The target was an antibiotic biosynthesis monooxygenase from bacteria, possibly one domain of a larger protein. The binder was a nanobody, a single antibody domain that reaches its target mainly through three loops, CDR1, CDR2 and CDR3. Both chains are numbered sequentially from their first residue, not by an antibody scheme. Every structure and binding outcome described here came from a prediction model; none was measured.

Target sequence: MIWRRRKEMVAVVAKIRVQEGKMEEALKSMRAFLPHVAQEEGTLLYTVNRDPSDPNLMVVIERYRDHAAFQAHASSPQMAEFFGKAQSFIAAPPELMLLEEIASA

Starting binder sequence: QVQLQESGGGLVQAGGSLRLSCAKSGRNLINLVTGWFRQAPGKEREFVAAINWEGDGTNYADSVKGRFTILRDKGMNTAYLQMNSLEPEDTAVYYCAAIAFDTSKRTLELFWGQGTQVTVSS

The starting design was modelled against two neighbouring parts of the target. The first was a helical stretch, from S75 to F83. There, the binder's V33 in CDR1 lay against S75, N59 in CDR2 hydrogen-bonded to the backbone of S75 and touched S76 and P77, and the framework residues F37 and F47 covered A80 and E81. The second was a loop and strand, from P93 to L96, which met CDR3. L108 reached F83, P94 and L96, and its backbone hydrogen-bonded with that of P94. R106 formed a similar backbone pairing with L96. F101 also touched L96, T107 and E109 met the prolines, and I99 and L110 rested on F83.

This design was the first template. Each mutant was compared with the template of its moment, and replaced it only if predicted to bind better.

### Mutant 1: N52L

N52 sits in CDR2, above the start of the helical stretch. In the template its polar, uncharged side chain made only slight contact with the target's S75. The change put a larger, greasy leucine there.

Modeling suggested that, upon N52L, the binder lost a great deal of affinity for the target, so the template stayed. Yet L52 touched more than N52 had, reaching both Q71 and S75. A likely reason is polarity: leucine offers these two polar residues no hydrogen bond.

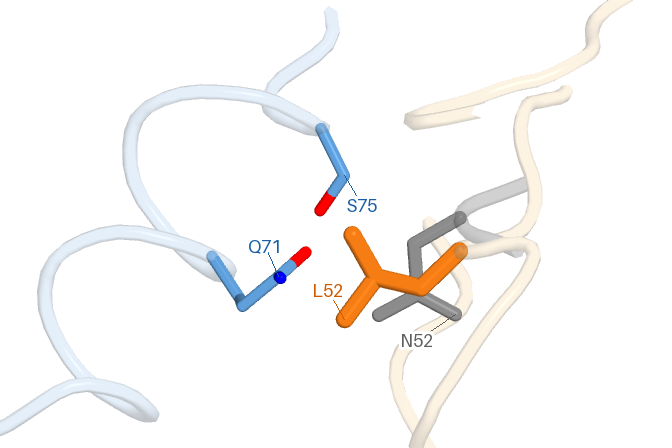
Close-up of N52L, with the old side chain in gray, the new one in orange and the target's Q71 and S75 in blue. The close-ups each come from a single predicted structure, whose polar contacts are dashed; the text goes by what most predictions agree on, which may be fewer bonds.

### Mutant 2: R106V

R106 lies in CDR3, beside the target's strand. Its backbone hydrogen-bonded with the backbone of L96, while its long, charged side chain had no listed contact. The change replaced that side chain with a short, nonpolar one.

With R106V in place, the binder was predicted to underperform the template, which was kept. The backbone pairing survived, and V106 added contacts with L96 and L98. Those extra contacts evidently did not pay in the model; perhaps a polar side chain suits this spot better.

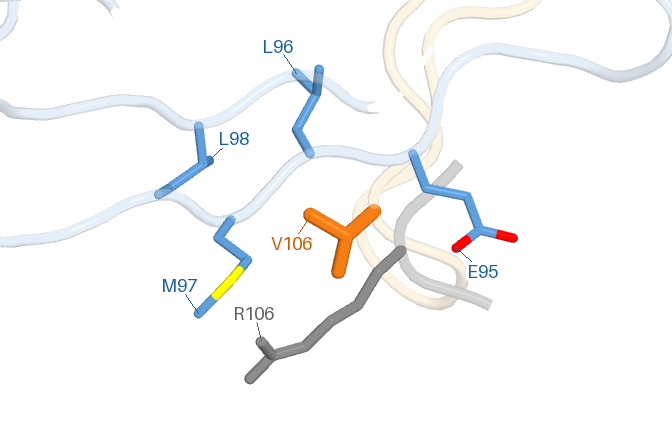
Close-up of R106V, with the target's E95, L96, M97 and L98.

### Mutant 3: L108N

L108, also in CDR3, bridged the two parts of the site. Its side chain met F83, P94 and L96, and its backbone hydrogen-bonded with that of P94. The change kept a similar size but made the side chain polar.

Binding to the target was what was examined for the L108N variant, and the predicted result was a loss relative to the template, which remained in place. N108 still touched F83 and L96, but the contact with P94 and the backbone hydrogen bond were both gone. A polar amide is probably a poor match for this largely hydrophobic patch.

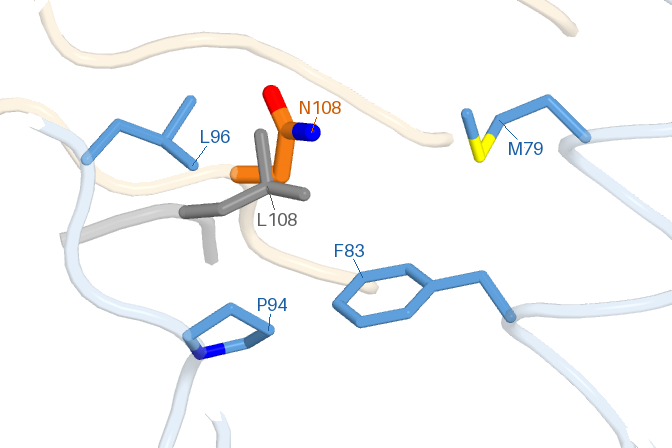
Close-up of L108N, with the target's M79, F83, P94 and L96.

### Mutant 4: I99R

I99 stands near the beginning of CDR3, where its branched, nonpolar side chain rested on the aromatic ring of F83. The change introduced a long, positively charged arginine.

Against the template, the I99R variant was predicted to lose on affinity, and it was not carried forward. R99 kept F83, added M79, and made a side-chain hydrogen bond to the backbone of A74. Even so, placing a charge among mostly nonpolar neighbours likely cost more than the new bond returned.

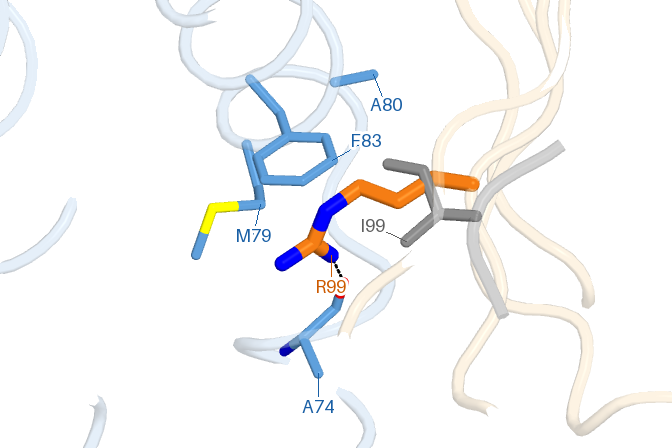
Close-up of I99R, with the target's A74, M79, A80 and F83.

### Mutant 5: E109L

E109 is near the end of CDR3, and its negatively charged side chain lay against P93 in the target's loop. The change exchanged it for leucine, which is nonpolar and uncharged.

E109L likely favored complex formation, according to the model, and the mutant became the new template. L109 touched the same residue, P93, so the list of contacts does not account for the gain. One plausible reason is the removal of a negative charge that had no partner at P93.

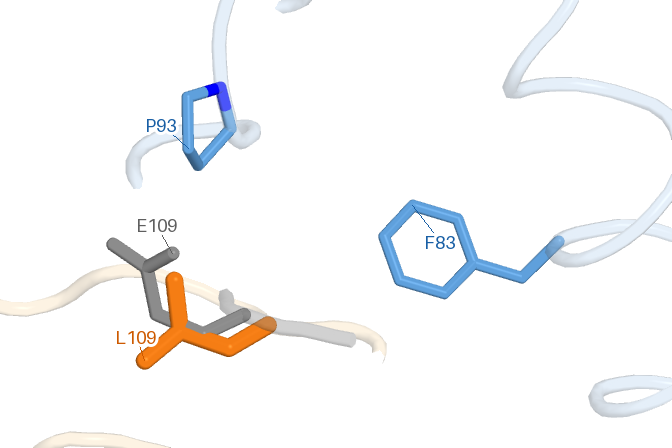
Close-up of E109L, with the target's F83 and P93.

### Mutant 6: G57D

G57 sits in CDR2. Having no side chain, it made only a faint contact with P77 on the helical stretch. The change, made on the template carrying L109, added a short, negatively charged side chain.

Modeling suggested that, upon G57D, the binder gained affinity for the target, and D57 joined the template. The new residue made a fuller contact with P77, while V33 let go of S75. The added contact may have helped, though nothing listed shows a partner for the acid's charge.

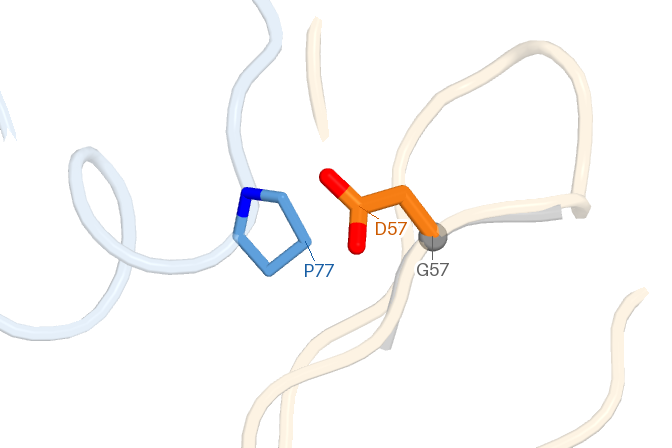
Close-up of G57D, with the target's P77.

### Mutant 7: R106Q

This mutant returned to R106, still joined to L96 through the backbone alone. The change removed the positive charge but left a fairly long, polar side chain.

With R106Q in place, the binder was predicted to match the template, which was retained. Q106 kept the same backbone hydrogen bond and gained no listed contact. The arginine's charge therefore seems to matter little here, as one might expect of a side chain with no contact of its own.

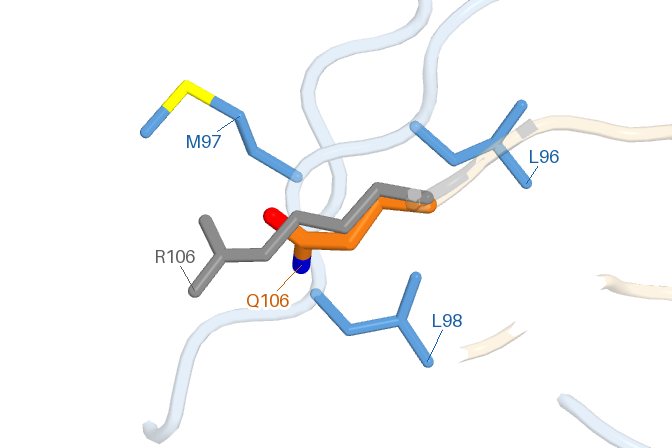
Close-up of R106Q, with the target's L96, M97 and L98.

### Mutant 8: L108S

In the current template, L108 touched F83 and P94 and kept its backbone hydrogen bond with P94. The change cut this side chain down to a small, polar serine.

Binding to the target was examined for the L108S variant, and the predicted result was a loss relative to the template, which did not change. S108 held on to F83 only, and the P94 contact and backbone bond disappeared. Elsewhere, L32 lost A74 and S75, and T107 lost P93. V33 regained S75, N59 hydrogen-bonded to the backbone of P77, and F101 reached F70. As with asparagine, the likely fault is too little nonpolar surface.

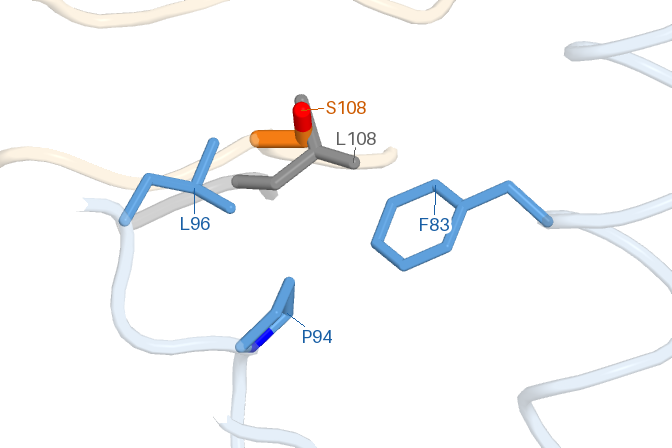
Close-up of L108S, with the target's F83, P94 and L96.

### Mutant 9: N52A

At N52 in CDR2, the asparagine now lay against P77. The change trimmed it to alanine, removing the polar group and most of the side chain.

Against the template, the N52A variant was predicted to lose heavily on affinity, and the template stood. A52 made only marginal contact with S75 and P77. The loss of the polar group is a reasonable explanation, since the larger but equally nonpolar leucine had also fared badly.

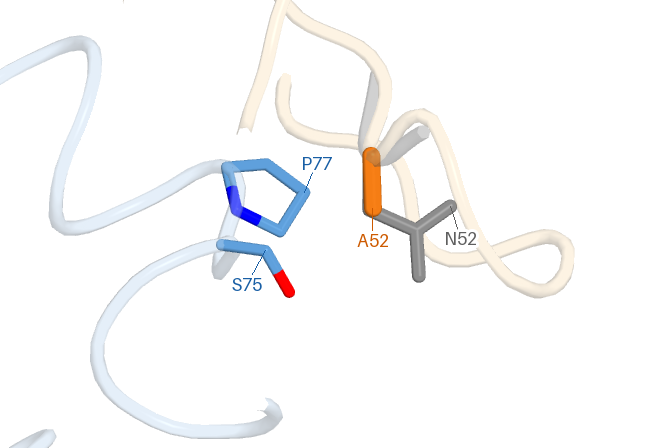
Close-up of N52A, with the target's S75 and P77.

### Mutant 10: N59R

N59, toward the end of CDR2, touched P77 and Q78 and hydrogen-bonded to E81. The change brought in a longer, positively charged side chain facing that negatively charged glutamate.

N59R likely left complex formation unaffected, by the model's estimate, so N59 stayed in the template. R59 kept P77 and Q78 and formed a salt bridge with E81. One polar link to E81 had replaced another, which may be why the balance barely moved.

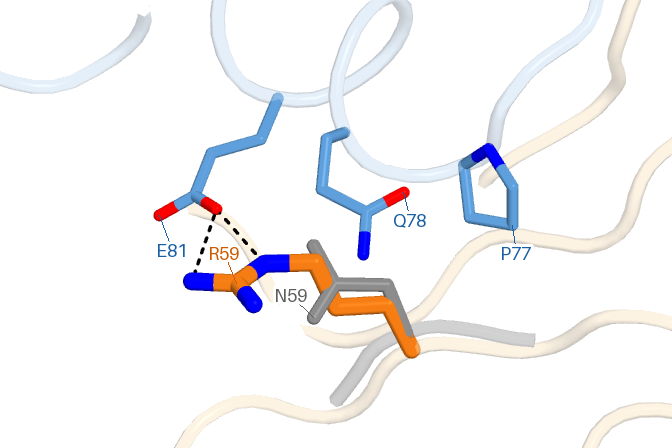
Close-up of N59R, with the target's P77, Q78 and E81.

### Mutant 11: D57L

D57, the acid in CDR2, touched P77. The change substituted a nonpolar side chain of somewhat greater size.

Modeling suggested that, upon D57L, the binder lost affinity for the target, and D57 was kept. L57 still touched P77, and V33 recovered its contact with S75. Contact with P77 is therefore not enough by itself. The acid's polarity or charge probably matters, though the contacts do not show how.

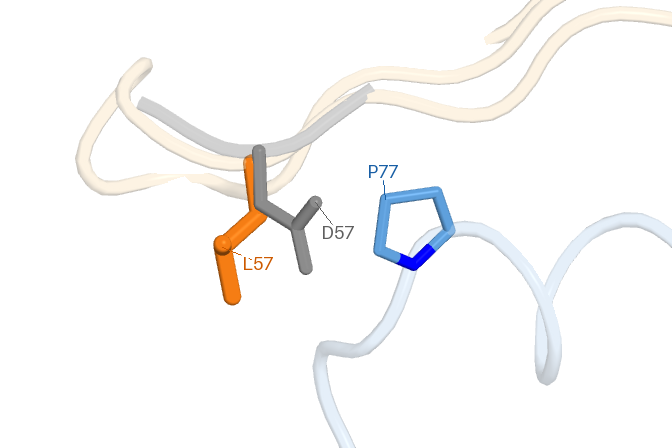
Close-up of D57L, with the target's P77.

### Mutant 12: V33F

V33 in CDR1 now lay against A80, a small residue on the target's helix. The change replaced it with a much bulkier aromatic side chain.

With V33F in place, the binder was predicted to underperform the template, which went forward unaltered. F33 still touched A80, but I99 no longer did. The larger ring probably crowded its surroundings.

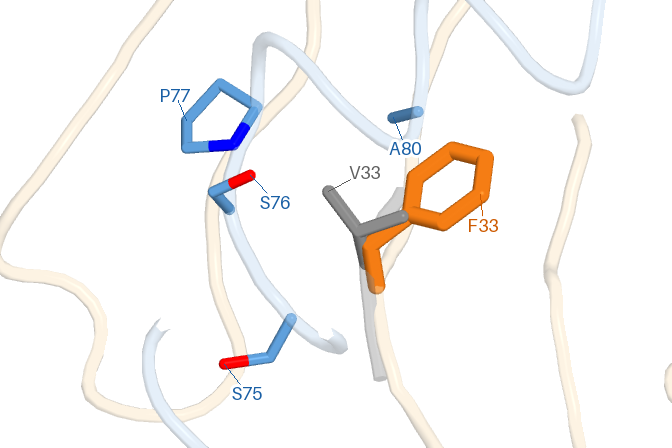
Close-up of V33F, with the target's S75, S76, P77 and A80.

### Mutant 13: N52V

Position 52 came up again, with N52 touching P77. This change introduced valine, a nonpolar side chain of intermediate size.

Binding to the target was again the question for the N52V variant, and the predicted result was a large loss relative to the template, which was left as it was. The model did not settle on a trustworthy arrangement of the two proteins, so there are no new contacts to interpret. The result does fit the idea that a nonpolar residue is unwelcome here.

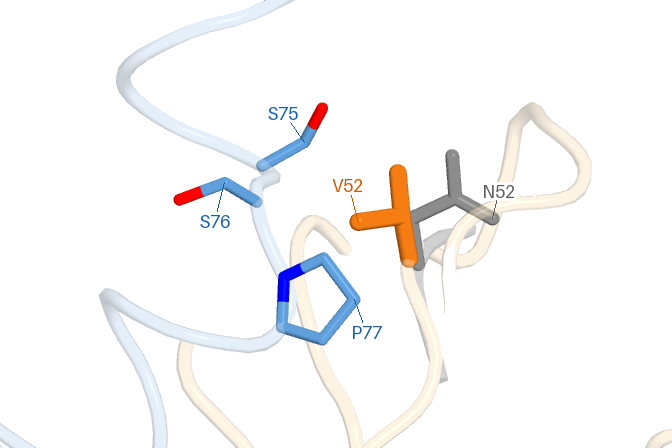
Close-up of N52V, with the variant laid onto the earlier design's pose and the target's S75, S76 and P77.

### Mutant 14: V33A

V33 still rested on A80. This time the change went toward a smaller side chain, with alanine replacing valine.

Against the template, the V33A variant was predicted to win on affinity, and it became the new template. A33 itself only grazed S75 and A80, while N52 picked up a contact with S75. The smaller side chain may have relieved crowding, which would also fit the poorer showing of phenylalanine.

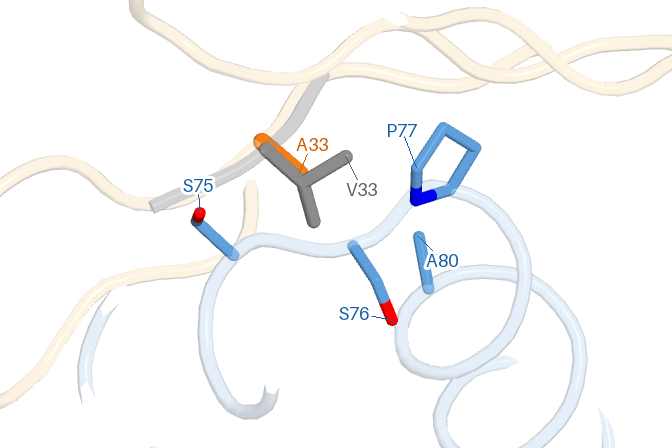
Close-up of V33A, with the target's S75, S76, P77 and A80.

### Mutant 15: A50F

A50 lies at the start of CDR2, where its small side chain touched P77. The change put a large aromatic ring in its place.

A50F likely disfavored complex formation, and strongly so in the model; A50 remained. F50 met S75 and A80 instead of P77, and its neighbours shifted. A33 gained S75, while L32 lost it. F37 exchanged G84 for A80, and F47 exchanged E81 for P77. The ring was probably too big to fit without disturbing the packing around it.

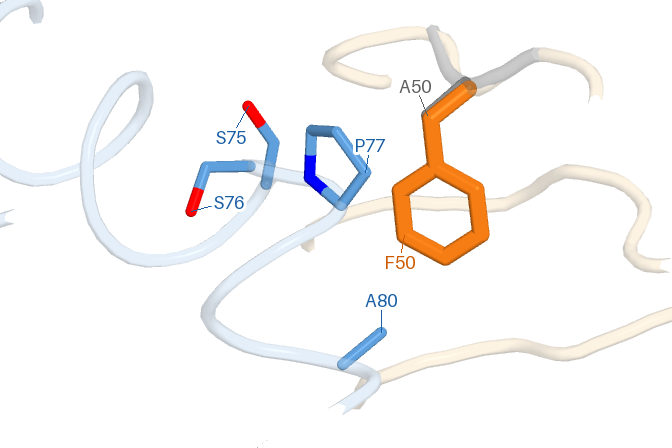
Close-up of A50F, with the old binder laid onto the new pose and the target's S75, S76, P77 and A80.

### Mutant 16: R106S

R106 continued to pair with L96 through its backbone. The change shortened the side chain to serine, small and polar.

Modeling suggested that, upon R106S, the binder retained its affinity for the target, and the template was unchanged. S106 kept the backbone pairing and added a side-chain hydrogen bond to the backbone of L96, while F101 reached L98. These additions brought no predicted gain, and the contacts do not say why.

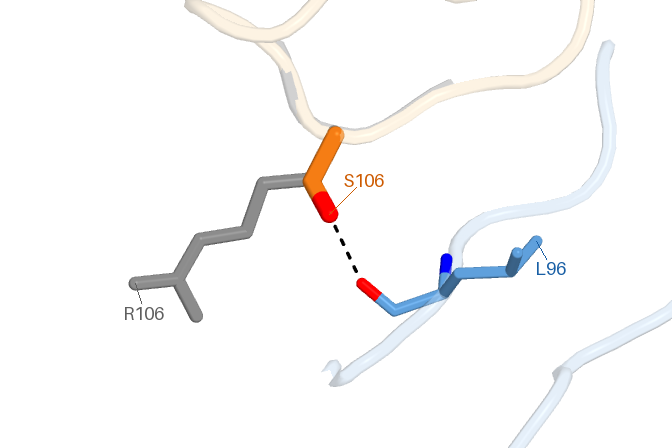
Close-up of R106S, with the target's L96.

### Mutant 17: L109K

L109 in CDR3 touched P93. The change swapped it for lysine, which carries a positive charge at the end of a long, flexible chain.

With L109K in place, the binder was predicted to match the template, and L109 stayed. K109 still touched P93, and T107 gained P94. Lysine's nonpolar stem can lie against a proline much as leucine does, which may explain the tie.

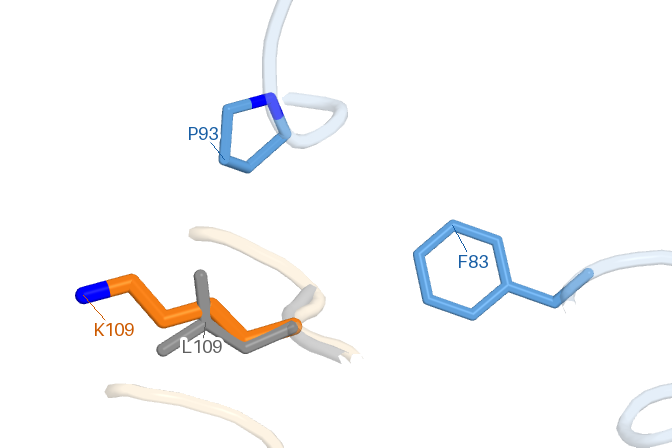
Close-up of L109K, with the target's F83 and P93.

### Mutant 18: N52S

N52 now touched S75. The change gave it a smaller side chain that was still polar and uncharged.

Binding to the target was what was examined for the N52S variant, and the predicted result was parity with the template, which was kept. S52 touched S75 just as N52 had. Keeping a polar group is the likely reason, since all three nonpolar replacements had done far worse.

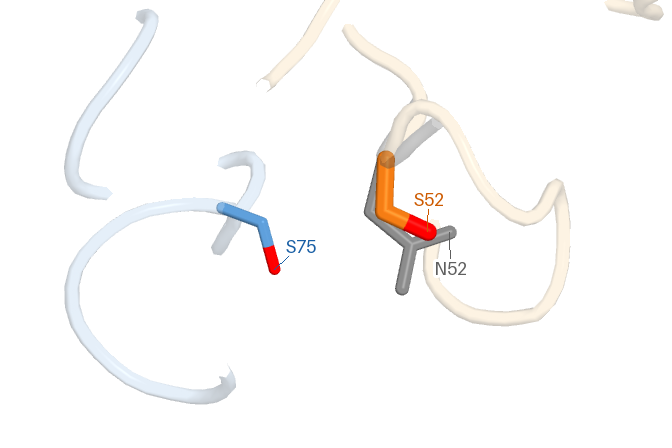
Close-up of N52S, with the target's S75.

### The final design

The best design overall was the template left after V33A: the starting binder with E109L, G57D and V33A. It was predicted to bind far better than the start, and its interface was modelled with confidence.

Final binder sequence: QVQLQESGGGLVQAGGSLRLSCAKSGRNLINLATGWFRQAPGKEREFVAAINWEGDDTNYADSVKGRFTILRDKGMNTAYLQMNSLEPEDTAVYYCAAIAFDTSKRTLLLFWGQGTQVTVSS

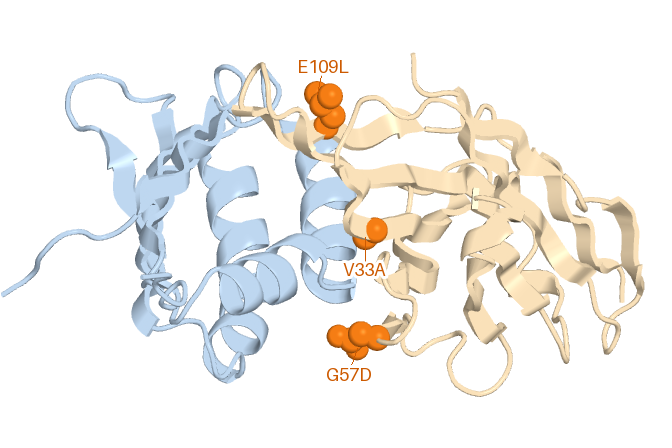
The whole final complex, with the target in pale blue, the binder in pale orange and the side chains that differ from the start as orange spheres.

### What this target wants from a binder

The predictions favor a binder that treats the two parts of this site differently. Against F83 and the loop and strand at P93 to L96, CDR3 should be largely nonpolar. Leucine at 108 outdid both polar replacements, each of which also lost the backbone bond to P94. Isoleucine at 99 outdid arginine. At 109, leucine and lysine were both preferred to glutamate, so the advice is to avoid a negative charge there. At 106, arginine, glutamine and serine were equivalent and only valine did worse; a polar side chain is the safer choice, with the backbone left to pair with L96.

Over the helical stretch, small and polar side chains are favored. Position 52 wants asparagine or serine, and leucine, alanine and valine are all best avoided. Position 33 appears to want a small residue: alanine surpassed valine, and phenylalanine fell behind it. Position 50 should probably stay small as well, though only phenylalanine was tried. Position 57 favored aspartate over both glycine and leucine, for reasons the contacts leave open. At 59, asparagine and arginine served equally well, each with a polar link to E81.

The broader lesson is that more contacts did not reliably mean better predicted binding. Leucine at 52, valine at 106 and arginine at 99 all touched more of the target and still fell behind. The character of the side chain was often the better guide.